The starting design is a 63-residue minibinder modelled against phosphoglycerate mutase from Bacillales.

Target sequence: METFIYMVRHGESPKTEGNERTRGLTDKGKSDAYRITELLKGEGIEVFVSSPYQRAILTIQELARRSGQEVLVFEDLKERIFLNEDHRMPDEELFPLLDKSFSDPNFALQGGESNTICQNRSIAVLKELLKTYRGQKVALGTHGAVMTLMMGYYDKQYDMDFLLHTSKPDVYRMKFNDQELVEVKRLWCMR

Starting binder sequence: MKPEDIIIITLAGAHIELLLELQEANRRIQAAPPEEQERLYQEMLARPELREAGIEITLVPNR

In silico complex, binder last:
């Protein structure tokens, strides 16, 4: 029986307001969230799941609202912690750490986590979703690094190069036979 | 609570049976007449097992 996971990477988010947990979307990010709703409204998505981070929830919540569905928030779906949730890094500092993380999956700064830890916690949730919602269609609000790690658990092609070529937002429909990944299709078209 | 509000169910861990019960509770809320929705929502919030399971339920109000 086939289960579908729609990985929805959040839209554009400001780096300067709030913290990692609370920062929302830019005006472009909000506009793109409506485009996500239009793109996915005909897919028959039955379950809405998200990272606890506001930008991920905001990206799928209008679709959930139109469907009359709750959003299920799982802490272990949060983005990879590089330093801590209270500190934001400029891209110039983040990119080398991200590159090192995909070269050495046990690399972690003090206070942060490794790619291995992030993958293990997020995959535990994903496996439970595949079991609980077997045969259904699930939208999953997510982030670049953690999404790449979840996809990479099933297929090694989803690595640093993949992450660099995804957009904010992005949408990947993953087709599973029970716990086995059988197909990935990118549904998002950049404008 | 209003019919257009979004219920957010935040889970600290995997609680399959409780999760399914809360989804069913929300289906009942969504199917109910508007005048009954607040009562049913309050019944869902009153479940004692929510606190023990680390589950938080919030609303996203209409725009």
């Amino acid at each position: 029986m086939e289960t579908f996971i729609y990985m929805v990477r959040h839209g554009e988010s400001p780096k300067t307001e709030g913290n990692e947990r609370t920062r929302g979307l830019t005006d472009k990010g909000k506009s793109d969230a409506y485009r996500i709703t239009e793109l996915l409204k005909g897919e028959g998505i039955e379950v809405f799941v998200s990272s606890p981070y506001q930008r991920a929830i905001l990206t799928i919540q209008e679709l959930a609202r139109r469907s009359g569905q709750e959003v299920l928030v799982f802490e272990d779906l949060k983005e990879r912690i590089f330093l801590n949730e209270d500190h934001r890094m400029p891209d110039e500092e983040l990119f080398p750490l991200l590159d090192k993380s995909f070269s050495d999956p046990n690399f972690a700064l003090q206070g942060g986590e490794s790619n291995t830890i992030c993958q293990n916690r997020s995959i535990a949730v994903l496996k439970e979703l595949l079991k609980t919602y077997r045969g259904q269609k699930v939208a999953l609000g997510t982030h670049g690094a953690v999404m790449t790690l979840m996809m990479g658990y099933y297929d090694k092609q989803y690595d640093m190069d993949f992450l660099l070529h995804t957009s904010k937002p992005d949408v990947y429909r993953m087709k599973f036979n029970d716990q086995e990944l059988v197909e990935v299709k990118r549904l998002w078209c950049m404008r | 609570m209003k019919p257009e509000d979004i219920i957010i169910i935040t889970l600290a861990g995997a609680h399959i049976e409780l999760l399914l019960e809360l989804q069913e509770a929300n289906r009942r809320i969504q199917a109910a007449p508007p005048e009954e929705q607040e009562r049913l929502y309050q019944e869902m919030l009153a479940r004692p097992e929510l606190r023990e399971a680390g589950i938080e339920i919030t609303l996203v109000p209409n725009r």

All structures and all shifts in binding described here are computed, and none has been checked by experiment.

The binder lays its first strand alongside a target strand, with Ile7, Ile9 and the loop residue Leu11 making backbone hydrogen bonds along target Val71 and Val73. Binder residues 7 to 11 also pack over the target stretch from Glu70 to Phe74. At one end, binder Ile6 rests on target Gln61 and Arg65, and binder Glu4 makes a backbone hydrogen bond to that arginine. From the binder's first helix, Ile16 meets target Glu128 and Thr132, Leu19 covers target Leu72, Gln23 hydrogen-bonds to target Glu70 and Tyr133, and Asn26 bonds to the same glutamate. Each trial modifies the best design so far, called the reference.

Trial 1, p.Glu4Trp, is predicted to disfavor complex formation. Binder Glu4 sits in a loop, with its backbone bond to target Arg65, and the tryptophan variant cannot be placed reliably. Tryptophan could make the same backbone bond, so the cost may come from added bulk or from losing a negative charge near the arginine. Glu4 stays.

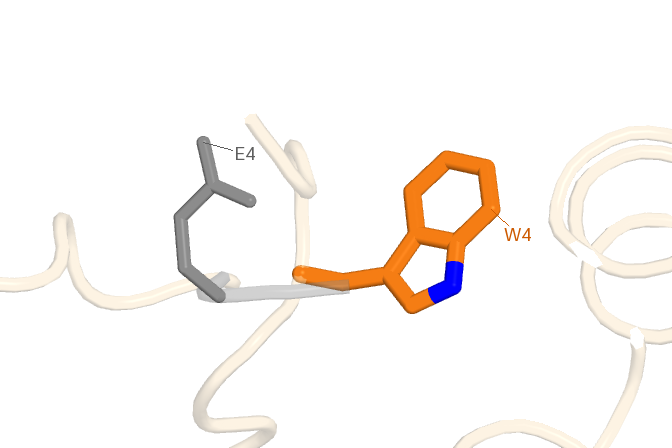
The p.Glu4Trp variant is overlaid on the reference pose, with the old side chain gray and the new one orange; target residues, blue in close-ups, are too distant to appear here. Throughout, dashed lines are the polar contacts of just the one model drawn; the text counts only contacts that most of the models share.

In trial 2, the p.Arg63Lys form of the binder is predicted to grip the target about as tightly as the reference. Neither side chain holds a lasting contact from the binder's C-terminus, and both are positively charged. The reference keeps Arg63.

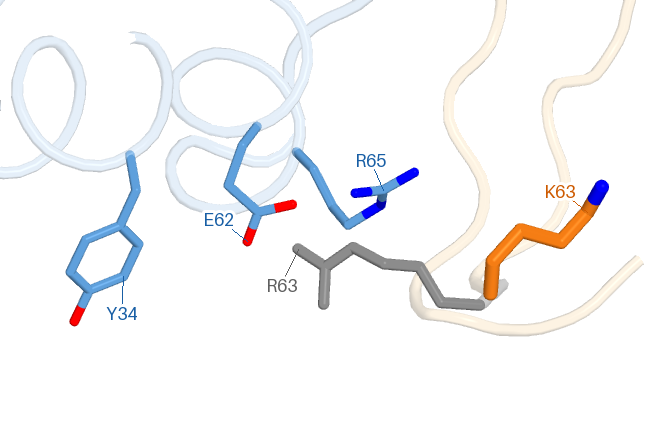
Binder p.Arg63Lys is shown with target Tyr34, Glu62 and Arg65.

Trial 3, variant p.Gln23His, predicted outcome: binder likely looser than the reference. The amide of binder Gln23 reaches from the first helix to hydrogen-bond with target Glu70 and Tyr133. Histidine is also polar, but its rigid ring may not reproduce that geometry, and the variant's position is uncertain. Gln23 stays.

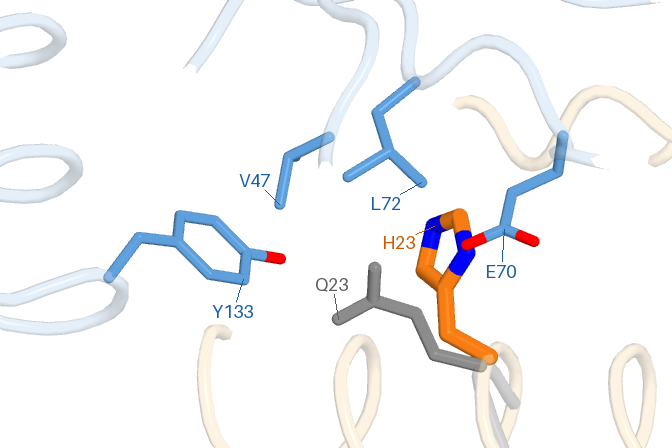
Binder p.Gln23His is overlaid on the reference pose beside target Val47, Glu70, Leu72 and Tyr133.

In trial 4, the p.Thr10Val variant shows poorer predicted binding. Binder Thr10 lies in the strand against target Val73, whereas the valine variant yields no dependable arrangement. The side chains are similar in shape, which suggests that the hydroxyl matters, although the contacts do not show why. Thr10 stays.

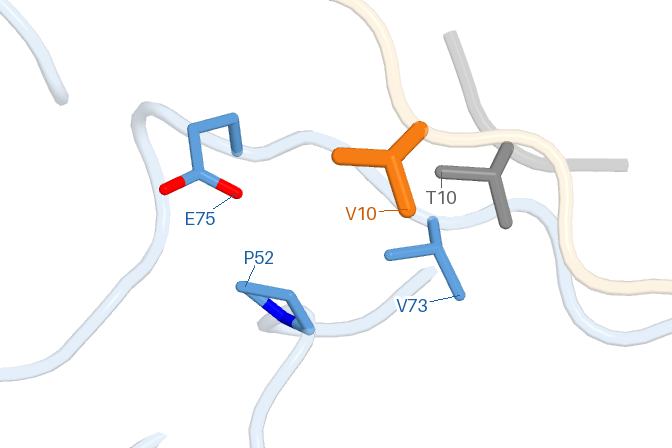
Binder p.Thr10Val is shown with target Pro52, Val73 and Glu75.

In trial 5, p.Gly13Ile is predicted to bind better than the reference. Glycine in this binder loop has no persistent contact, while isoleucine reaches target Phe74, Ala124, Val125 and Glu128. The branched hydrocarbon plausibly covers a largely nonpolar patch where the target's strand meets a helix. This variant becomes the reference.

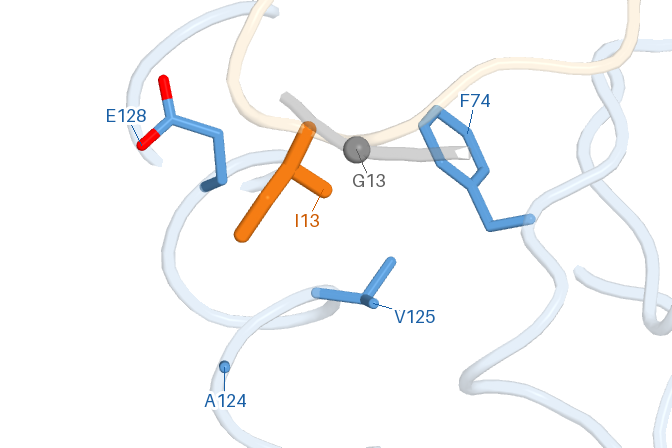
Binder p.Gly13Ile is shown with target Phe74, Ala124, Val125 and Glu128.

In trial 6, the p.Leu20Ile variant is predicted to perform far worse against the target than the reference. Binder Leu20 leans on target Thr132 from the first helix, and with isoleucine the complex is no longer well defined. Moving the branch next to the backbone may spoil the fit and suit the helix less well. Leu20 stays.

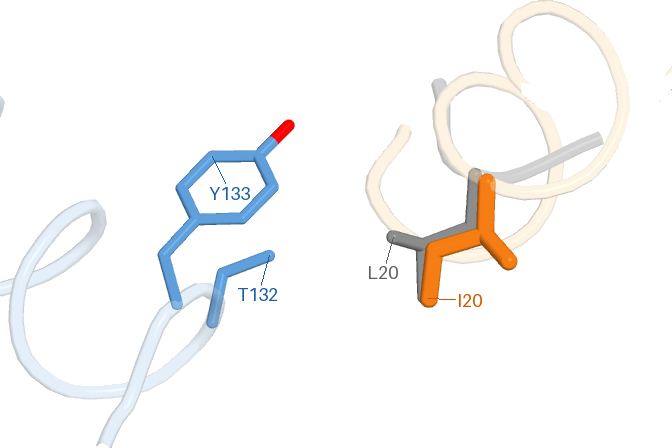
Binder p.Leu20Ile is shown with target Thr132 and Tyr133.

Trial 7, p.Ile6Leu, is expected to favor complex formation. Leucine at this binder strand position keeps the contacts with target Gln61 and Arg65 and adds target Ala64 and Val71. Binder Glu4 regains its backbone hydrogen bond to target Arg65, which had lapsed in the reference, and binder Val60 forms one too, though binder Ile8 loses target Val71. Branching farther from the backbone seems to fill this corner better. Leu6 is carried forward.

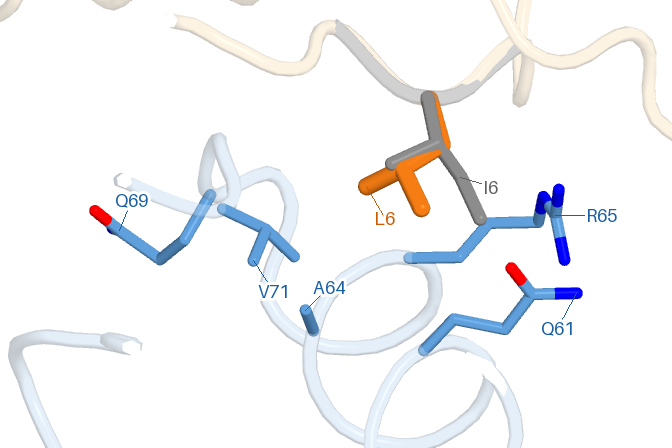
Binder p.Ile6Leu is shown with target Gln61, Ala64, Arg65, Gln69 and Val71.

In trial 8, the p.Ile7Tyr/p.Ile13Asn form is expected to grip the target far less tightly. In the reference, binder Ile7 lies against target Glu70 and pairs its backbone with target Val71, while binder Ile13 covers target Phe74, Val125 and Glu128. The variant has no trustworthy placement. An amide on the nonpolar patch or a bulky ring on the strand could be responsible, and the trial cannot separate them. Both isoleucines stay.

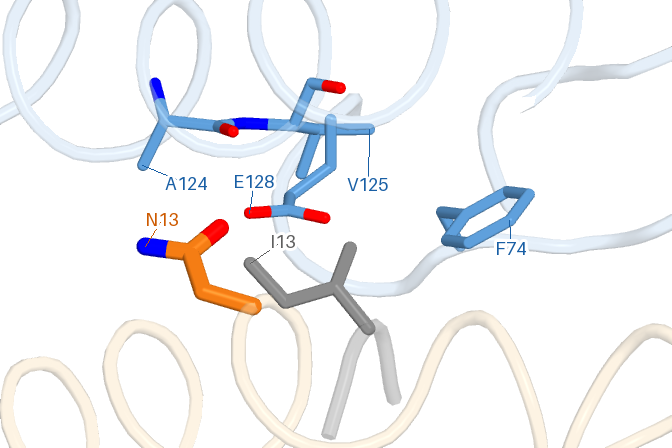
Binder p.Ile13Asn is shown with target Phe74, Ala124, Val125 and Glu128.

Trial 9, variant p.Leu6Phe, computed outcome: binder likely looser than the reference. Phenylalanine still meets target Gln61, Arg65 and Val71 but gives up Ala64, and the backbone bond from binder Val60 to target Arg65 disappears. With leucine ranking above both isoleucine and phenylalanine, shape appears to count for more than hydrophobic bulk. Leu6 stays.

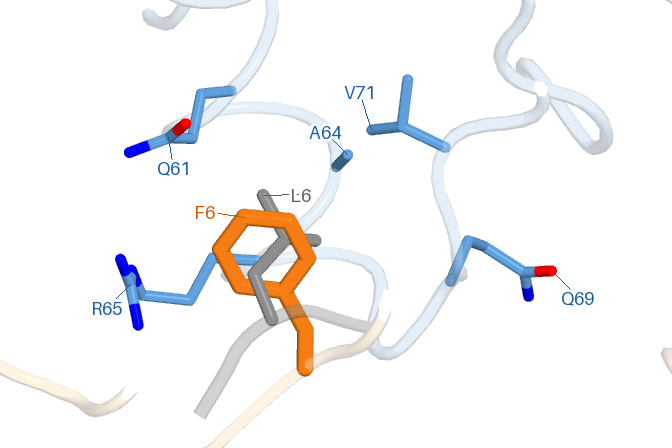
Binder p.Leu6Phe is shown with target Gln61, Ala64, Arg65, Gln69 and Val71.

In trial 10, the p.Ala12Ser variant shows far better predicted binding. Alanine and serine alike only graze target Phe74, so the contacts do not explain the gain. The hydroxyl might steady the binder loop or suit its exposure to water, but that is conjecture. Ser12 joins the reference.

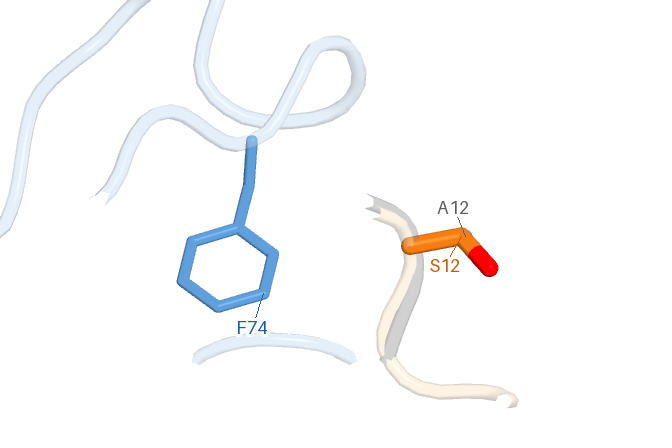
Binder p.Ala12Ser is shown with target Phe74.

In trial 11, p.Leu11Phe is predicted to bind far worse than the reference. Binder Leu11 pairs its backbone with target Val73 and nestles against target Phe74, while the variant finds no convincing position. The larger, stiffer ring may crowd that phenylalanine and disturb the end of the strand pairing. Leu11 stays.

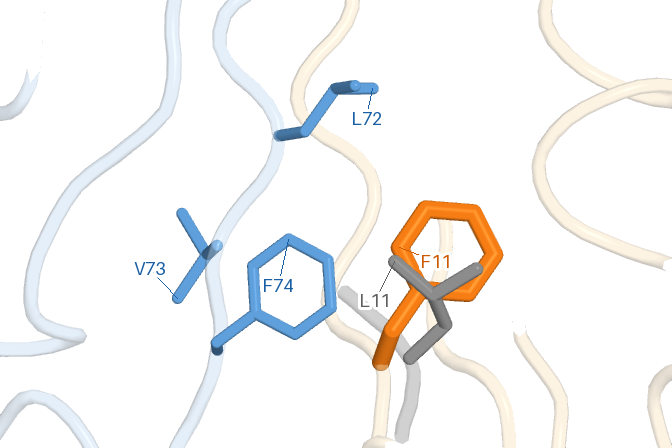
Binder p.Leu11Phe is shown with target Leu72, Val73 and Phe74.

In trial 12, the p.Ile8Val/p.Gln23Ile variant is computed to perform far worse against the target than the reference. Valine shortens the binder strand residue resting on target Val73, and isoleucine cannot supply the side-chain hydrogen bonds of binder Gln23 to target Glu70 and Tyr133. The new complex is too uncertain to read. A need for the amide would agree with trial 3, but either substitution may contribute. Neither is kept.

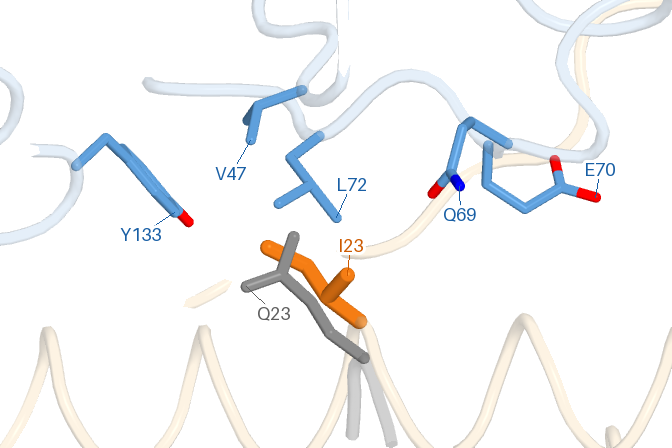
Binder p.Gln23Ile is shown with target Val47, Gln69, Glu70, Leu72 and Tyr133.

Trial 13, p.Ile16Arg, is predicted to favor complex formation. Isoleucine in the binder helix contacts target Glu128 and Thr132, whereas arginine lies along target Lys131 and Thr132 and hydrogen-bonds to the threonine. Elsewhere, binder Leu19 picks up target Phe74 and binder Ile13 loses an intermittent contact with target Ala124. The new bond and packing apparently outweigh the closeness of the lysine's positive charge. Arg16 is carried forward.

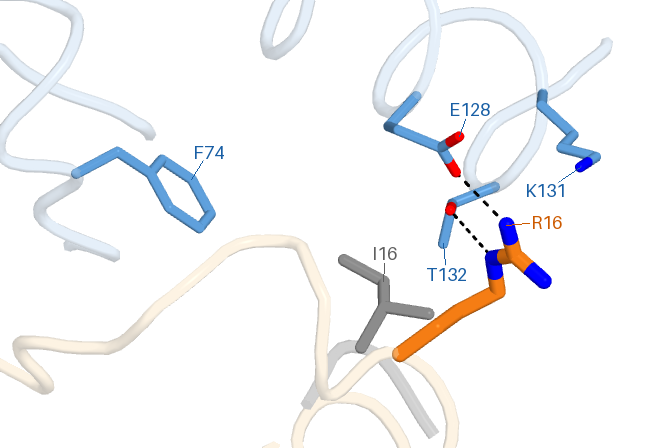
Binder p.Ile16Arg is shown with target Phe74, Glu128, Lys131 and Thr132.

In trial 14, the p.Ile13Ala/p.Pro61Val form is predicted to grip the target far less tightly. Alanine at binder position 13 no longer reaches target Phe74, Val125 or Glu128. Valine loses the faint contact of binder Pro61 with target Arg65, and binder Val60 loses its backbone bond to that arginine, although binder Leu19 gains target Tyr133. Uncovering the nonpolar patch is a plausible cause given trial 5, but the proline replacement may share the blame. The reference is unchanged.

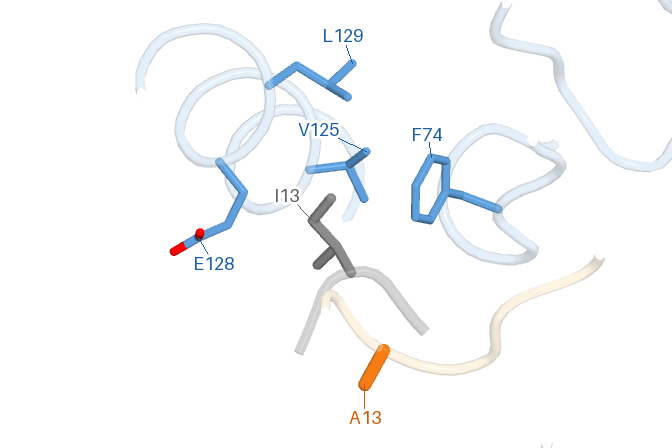
Binder p.Ile13Ala is shown with target Phe74, Val125, Glu128 and Leu129.

Trial 15, variant p.Ala14Gly/p.Leu19Met, predicted outcome: binder likely tighter than the reference. In the binder loop, Ala14 has no stable contact and glycine just brushes target Glu128. In the helix, methionine keeps target Leu72 and trades Phe74 for Tyr133. Binder Ile8 recovers target Val71, and binder Ile13 recovers target Ala124. A more pliable loop and a flexible, unbranched side chain may let the surfaces settle together, though neither substitution is tested alone. Both are kept.

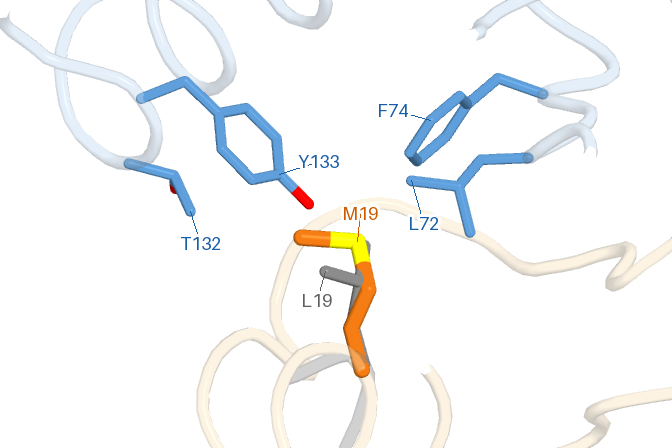
Binder p.Leu19Met is shown with target Leu72, Phe74, Thr132 and Tyr133.

The best design overall is p.Ile6Leu/p.Ala12Ser/p.Gly13Ile/p.Ala14Gly/p.Ile16Arg/p.Leu19Met. It is predicted to bind far better than the start, and its interface is modelled with confidence.

Final binder sequence: MKPEDLIIITLSIGHRELMLELQEANRRIQAAPPEEQERLYQEMLARPELREAGIEITLVPNR

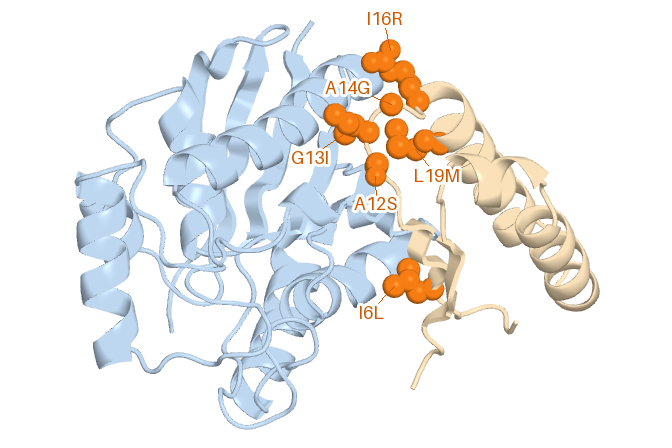
The whole final complex shows the target in pale blue and the binder in pale orange, with side chains that differ from the start as orange spheres.

Against this target, the predictions favor a binder whose residues 7, 9 and 11 pair their backbones with target Val71 and Val73, with aliphatic side chains along that stretch and threonine at 10. Leucine at binder position 6 suits the corner by target Ala64 and Arg65, and isoleucine at 13 covers the patch around target Phe74 and Val125. Serine is strongly preferred to alanine at 12, for reasons the contacts leave open.

On the binder helix, the predictions favor leucine at 20, glutamine at 23 to bond with target Glu70 and Tyr133, and arginine at 16, which bonds to target Thr132 and in the final model also forms a salt bridge with target Glu128. Binder Gly14 and Met19 are supported only as a pair.

The predictions argue against tryptophan at binder position 4, phenylalanine at 6 or 11, and histidine at 23. Small or polar residues at 13 and a nonpolar one at 23 also look unfavorable, though much of that evidence comes from paired substitutions. Even close analogues, valine at 10 and isoleucine at 20, are predicted to weaken binding.